# Designing a nanobody against a hydrogenase expression/formation protein

The target is the hydrogenase expression/formation protein of Caldimicrobium thiodismutans: MAKVLILGLGNILLRDEGLGVKLLQELEKEFLFPEEVILHDGGTGAFFLLPYLFSAEKVIIIDAVKSGNSPGTILFEPLSALPRDTLEKISLHEIGLPDLLRILEFAGKNFEEIFLAGIEPKNLEVGLELSEEVKRAIPELKEKILSLLKEWGISFQRVSKAP

The starting nanobody, numbered sequentially along its chain: QVQLQESGGGLVQPGGSLRLSCAASGSIDEFDKMGWYRQAPGKQREPVAISKGPTDMKYAEPVKGRFTISRDNAQNKVYLQMNSLKPEDTAVYYCWLRHEGDLPDSWGQGTQVTVSS

Folding the sequences together gives this model.
Amino acid sequence: MAKVLILGLGNILLRDEGLGVKLLQELEKEFLFPEEVILHDGGTGAFFLLPYLFSAEKVIIIDAVKSGNSPGTILFEPLSALPRDTLEKISLHEIGLPDLLRILEFAGKNFEEIFLAGIEPKNLEVGLELSEEVKRAIPELKEKILSLLKEWGISFQRVSKAP
Amino acid sequence: QVQLQESGGGLVQPGGSLRLSCAASGSIDEFDKMGWYRQAPGKQREPVAISKGPTDMKYAEPVKGRFTISRDNAQNKVYLQMNSLKPEDTAVYYCWLRHEGDLPDSWGQGTQVTVSS
Repeated sequence: MAKVLILGLGNILLRDEGLGVKLLQELEKEFLFPEEVILHDGGTGAFFLLPYLFSAEKVIIIDAVKSGNSPGTILFEPLSALPRDTLEKISLHEIGLPDLLRILEFAGKNFEEIFLAGIEPKNLEVGLELSEEVKRAIPELKEKILSLLKEWGISFQRVSKAP
Repeated sequence: QVQLQESGGGLVQPGGSLRLSCAASGSIDEFDKMGWYRQAPGKQREPVAISKGPTDMKYAEPVKGRFTISRDNAQNKVYLQMNSLKPEDTAVYYCWLRHEGDLPDSWGQGTQVTVSS
């Protein structure tokens, strides 16, 4: 089975910048995934992602991304379809995503598929609450992620509440 | 690397109960994910019950209300109480551990559970 990485990025202390990690946490809470799926809270640390990225053949990156659209706009695209300026705004410190991908390519790593699952943020101030625009977009982005997993042949179950 | 060993499997009639136990060879962090997967003949291995910390327990829909996962981190053990067993529960049951930040996952060798008349 192809290994799948679902990667949540961003800083949960900066309101909408935390949406990638928060949606990842919702996925982990609401579903049971098969063993080949790894959900990883990547925060903003680019170099800590290398072992996870090396192990995965298919990747979904969940993040707040400023792409010039109105807040709450969903961006759900293969990375190959995105402009470099958009890729550079992925929530990573140290180096940007394009440079991280170049390092991986130099080391011989290529992905079968790699997607951005993004939402345009509204509010990046200190705080824990997502903006209403982002909250409203999350259900649709979640469904897009789940649909892509189904297209990839991943069998997962919605979790029932504990007995 | 942590080694996992299951016990408690066997043959049981429908409606019966079994308690699976898994002993870990090393320390278990409180918030490591631990739990149970199972593999029925001709099927992929699937999650059954997963624990992250002392109060975060998740169950696959087919086992909800019948199975209960529990952990004893002081003894480095995880358990699966299986009640009201059905023939559909027949599978090899694997103990599973995922350390945060470490790959690959740790797996037990599996214990057979057979539910049959």

Every structure and binding outcome here comes from computational prediction rather than measurement.

## CDR2 and the other binding loops

What does K52R/K58Q/L103P do to the starting nanobody? The variant is predicted to bind far more weakly, with no reliable placement on the target. In the starting design, CDR2's K52 forms a salt bridge with target E28, K58 hydrogen-bonds to that residue's backbone, and CDR3's L103 rests against target I38 and Y52. Any of the changes could be responsible. The starting design remains the baseline, the design on which each round builds.

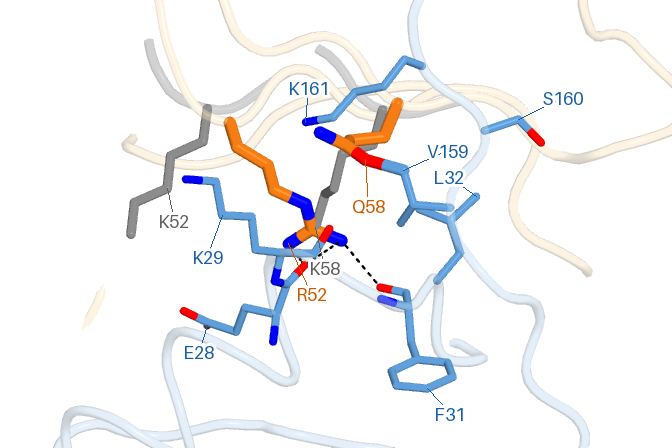
K58Q and K52R near target E28, K29, L32 and V159, with old side chains gray, new ones orange and target residues blue. Dashes in these pictures mark polar contacts in a single prediction; the text follows the consensus of the predictions, so the two can differ.

How does Y59D/G101F/L103Y fare? Predicted binding is much weaker, and no convincing complex forms. The baseline's Y59 lies against target P163, while its G101 backbone hydrogen-bonds to target Y52. Trading a ring for a charge while enlarging two CDR3 residues may disturb both areas.

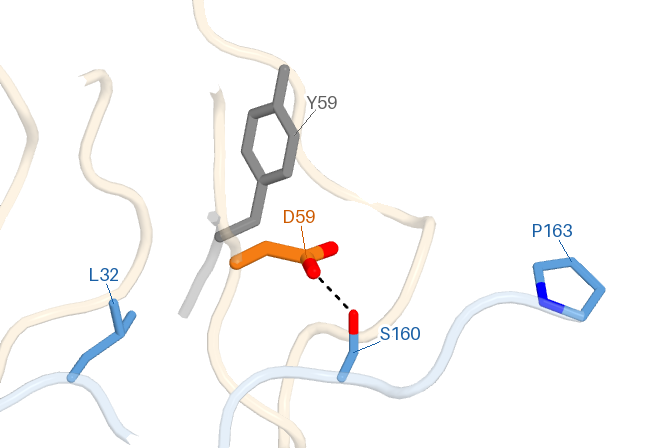
Y59D beside target L32, S160 and P163.

What about Y59V alone? It is predicted to bind about as tightly as the baseline and is not kept. Valine gives up target P163 and only grazes L32, V159 and S160. Elsewhere, binder D102 gains contact with target P51, and binder L103 loses target I38. The ring at 59 appears dispensable.

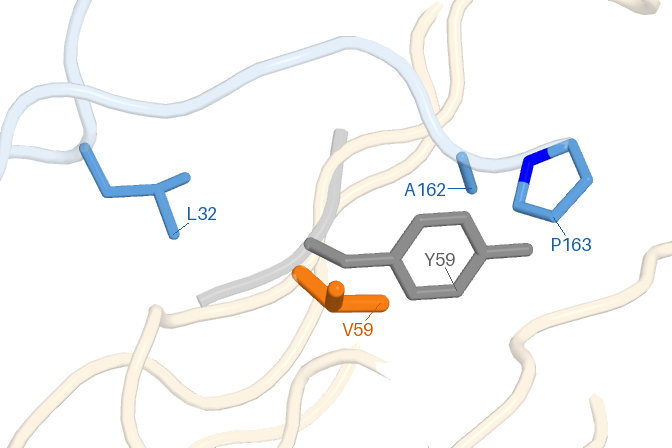
Y59V with target L32, A162 and P163.

What follows from K33H/K58Y/L103F? This design is predicted to bind far more weakly and has no dependable pose. It replaces CDR1's K33, which forms a salt bridge with target E28, and K58, which reaches the E28 backbone while lying along target K29, L32 and V159. Removing two lysines beside an acidic residue is a plausible cause, though L103F is not separated from them.

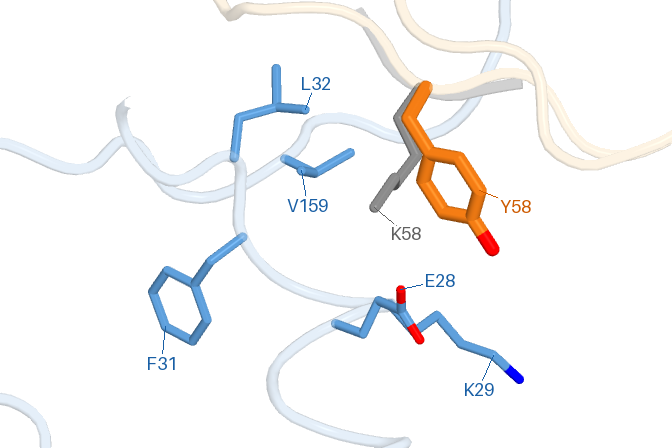
K58Y laid onto the baseline pose, near target E28, K29, L32 and V159.

Does D105S in CDR3 matter? Yes: modelled binding becomes far weaker, leaving the nanobody's position uncertain. D105 only brushes target E35, so its direct contacts do not explain the loss.

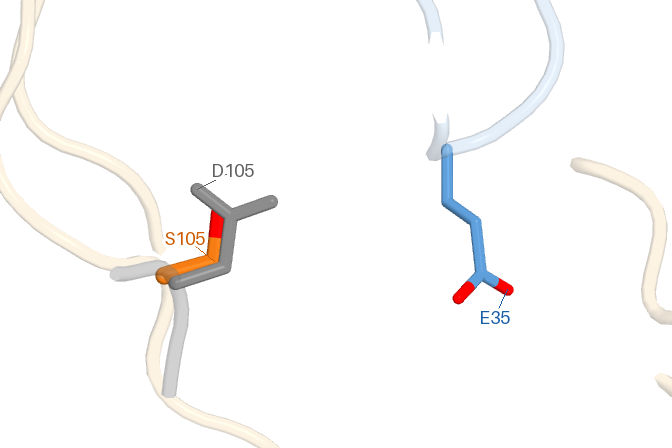
D105S overlaid on the baseline pose, beside target E35.

And M57L in CDR2? It is predicted to bind more weakly. Methionine and leucine both just skim target A162. Binder D102 gains target P51 and binder L103 loses target I38, but those shifts also accompany the neutral Y59V, so the cause is unclear.

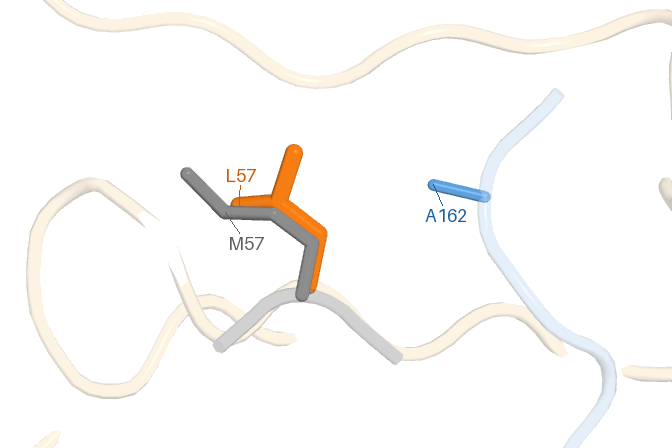
M57L next to target A162.

## CDR3 and its partners

How does the nanobody respond to Y59F/G101H/L103E? It is expected to bind much more weakly, and no trustworthy pose emerges. Glutamate puts a charge where leucine meets target I38 and Y52, probably a poor match for that hydrophobic surface. Losing glycine's flexibility at 101 or the hydroxyl at 59 could also contribute.

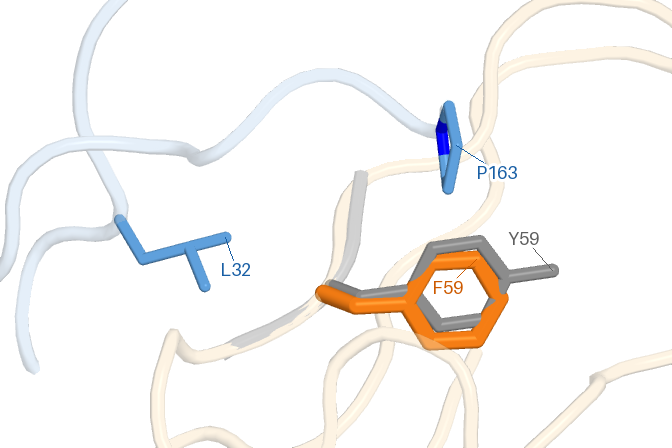
Y59F near target L32 and P163.

What happens with I50P/R98H/L103F? Predicted binding weakens sharply, with no well-defined complex. In the baseline, I50 contacts target L32, and R98 hydrogen-bonds to the backbone of target E35 and V37. Histidine lacks arginine's reach, and proline may distort the strand at 50, though neither effect is isolated.

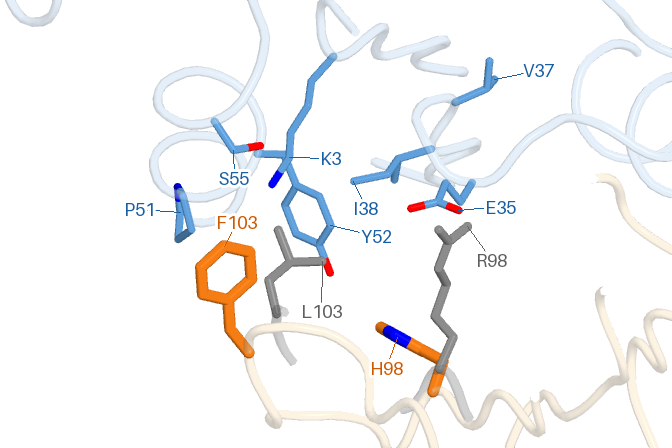
L103F and R98H laid onto the baseline pose, with target E35, V37, I38 and Y52.

Where does K33T/Y59S/D102E lead? To far weaker predicted binding, without a settled pose. Binder D102 has only a glancing contact with target Y52, and the ring at 59 already looks optional. Suspicion therefore falls on K33T, since threonine cannot form the salt bridge with target E28, but the other changes are not cleared.

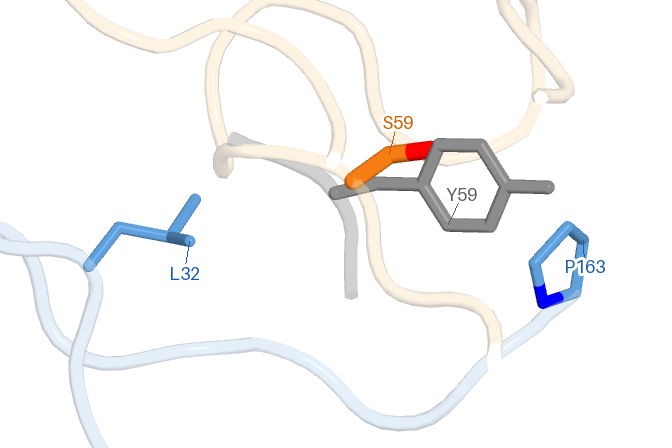
Y59S overlaid on the baseline pose, near target L32 and P163.

How does K58R/R98I/G101S compare? It is predicted to bind far more weakly and cannot be placed with confidence. All three original residues make hydrogen bonds to the target. Isoleucine's side chain cannot replace those from R98 to target E35 and V37, and arginine at 58 keeps the charge but may fit differently against target E28.

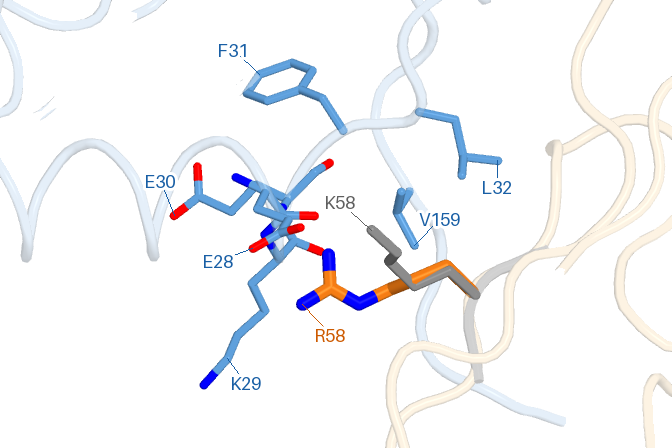
K58R laid onto the baseline pose, among target E28, K29, F31 and L32.

What is the effect of M57A/Y59R/E100K? Computed binding is much weaker, with no reliable arrangement of the pair. In the baseline, M57 and E100 only lightly touch target A162 and H40, respectively, while Y59 meets target P163. The added positive charge might matter, but these modest contacts offer little explanation.

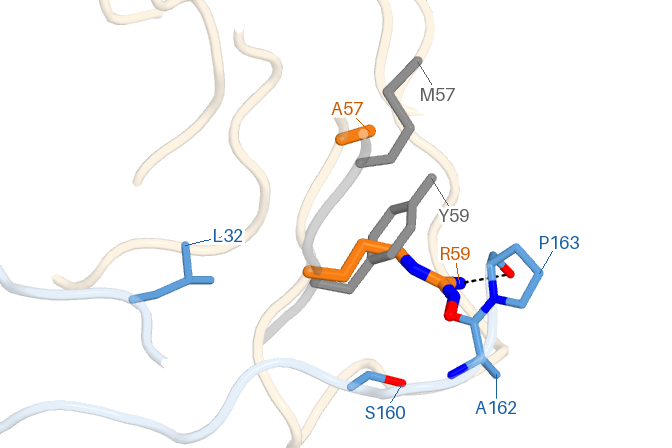
Y59R and M57A with target L32, S160, A162 and P163.

What does K52S/H99Q/L103F bring? This variant is predicted to bind more tightly and becomes the baseline. F103 keeps leucine's contacts with target I38 and Y52 and adds P51, suggesting that the broader ring covers this hydrophobic patch better. S52 gives up the salt bridge with target E28, and position 99 has no lasting target contact before or after.

Binder K58 also gains a hydrogen bond to the backbone of target F31 while losing contact with target K29. The credit belongs to the changes as a set, although L103F now looks less likely to have caused the earlier losses.

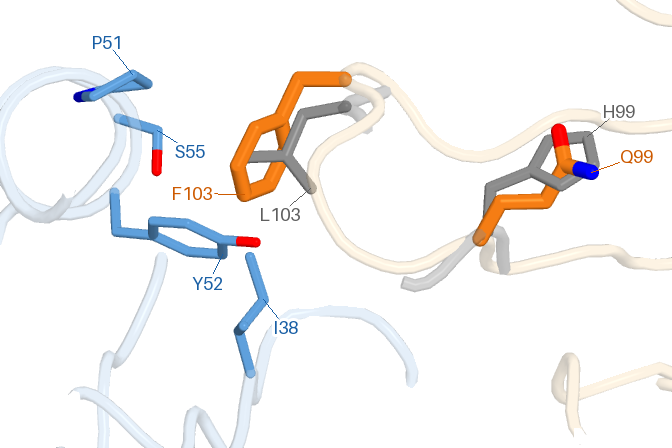
L103F and H99Q, with target I38, P51, Y52 and S55.

## Binder position 52

What if S52R comes next? The nanobody is predicted to bind far more weakly and loses its defined pose, so serine stays. Lysine here can pair with target E28, and serine is tolerated without a steady contact, so arginine's bulky, branched tip seems a likelier problem than its charge. It may also have contributed to the first round's result.

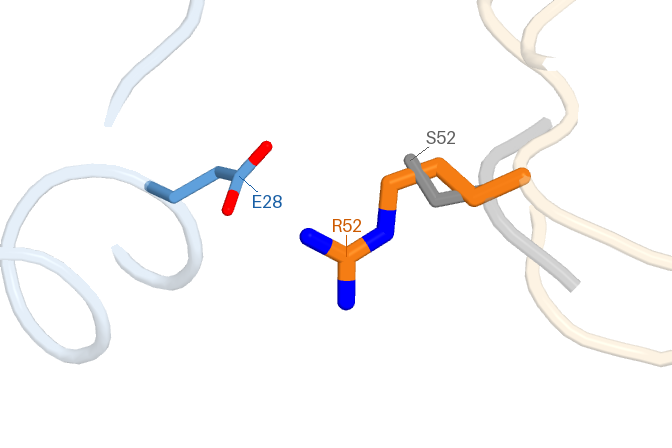
S52R beside target E28.

## CDR3 and the interface rim

How does G101Y perform? It is predicted to bind more tightly and joins the baseline. Tyrosine preserves the backbone hydrogen bond to target Y52 and lays its ring against target F48 and Y52. Glycine has no side chain to offer these aromatic residues, so the added packing probably explains the gain. The earlier losses involving position 101, always alongside other changes, evidently do not mean glycine is required.

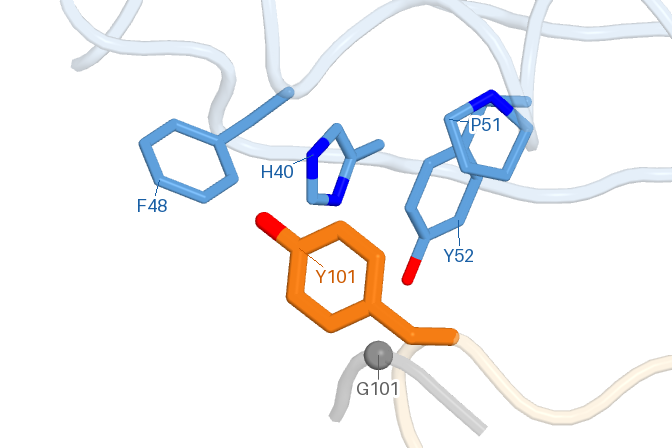
G101Y among target H40, F48, P51 and Y52.

What comes of Y59V/E100R/F103P? The result is far weaker predicted binding. The baseline's F103 spans target I38, P51, Y52 and S55, whereas proline retains only Y52. Position 100 trades packing against target H40 for a backbone hydrogen bond to target Y52, while binder Y101 loses its own bond to that residue and its contact with target F48.

New contacts elsewhere, including a hydrogen bond from binder E61 to target S160, apparently fail to compensate. Position 59 stays marginal, so disruption of CDR3 is the likelier cause.

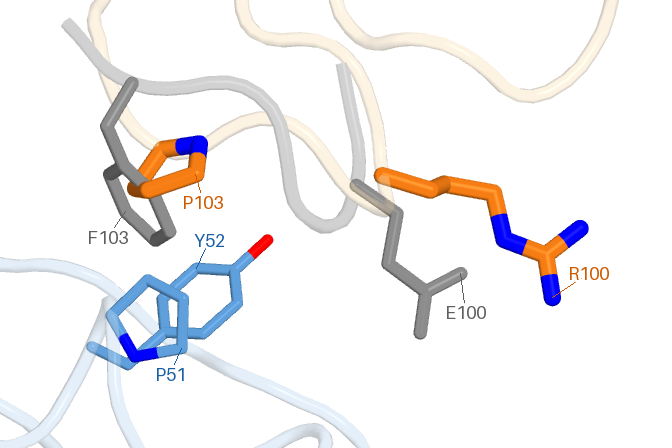
F103P and E100R near target P51 and Y52, with the old binder laid onto the new pose.

How does P54N/Y59V/D105S turn out? It is predicted to bind much more weakly, with no credible pose. The baseline's P54 has no steady target contact, Y59 grazes target L32 and V159, and D105 brushes target E35. These contacts explain little, but D105S is the main suspect because it causes a large loss alone.

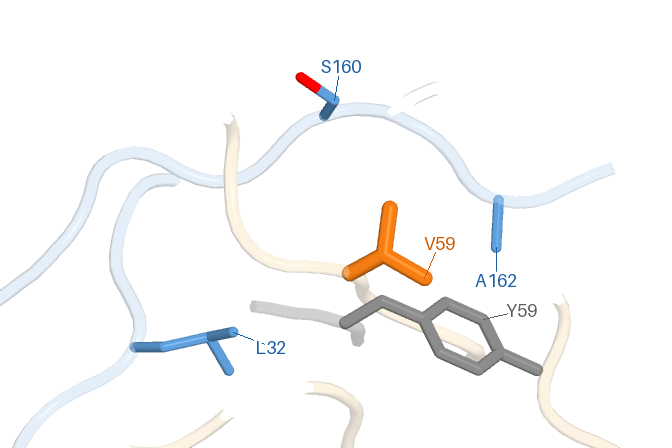
Y59V beside target L32, S160 and A162.

## What this target wants from a binder

The best design carries K52S/H99Q/G101Y/L103F and is predicted to bind far more tightly than the start, with a confidently modelled interface: QVQLQESGGGLVQPGGSLRLSCAASGSIDEFDKMGWYRQAPGKQREPVAISSGPTDMKYAEPVKGRFTISRDNAQNKVYLQMNSLKPEDTAVYYCWLRQEYDFPDSWGQGTQVTVSS

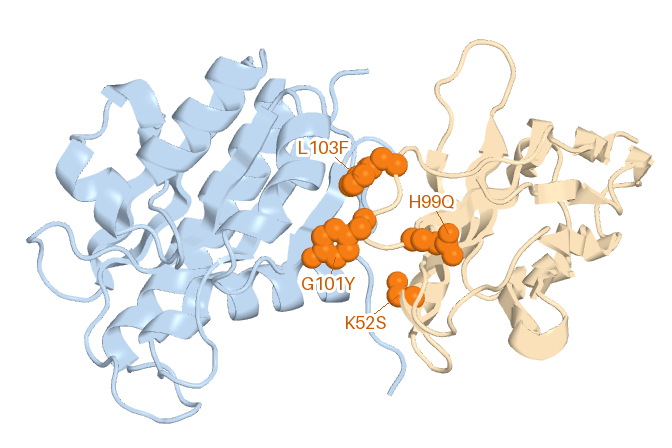
The whole final complex, with the target pale blue, the binder pale orange and side chains that differ from the start as orange spheres.

The predictions favor aromatic CDR3 residues against the target's hydrophobic patch: tyrosine at 101 for target F48 and Y52, and phenylalanine at 103 for target I38, P51, Y52 and S55. Only the tyrosine's benefit is shown in isolation.

They also favor keeping long, positively charged side chains at binder positions 33, 58 and 98, although these are only changed in combinations. K33 and K58 form salt bridges with target E28, K58 bonds to the backbone of target E28 and F31, and R98 bonds to that of target E35 and V37. Around them, binder Y37, R45 and W107 meet target E35, binder P47 and I50 cover target L32, and binder E100 rests on target H40.

The changes to avoid on this evidence are arginine at 52, serine at 105 and, less severely, leucine at 57. Proline or glutamate at 103 is also suspect. A residue that hardly touches the target can still matter greatly to predicted binding.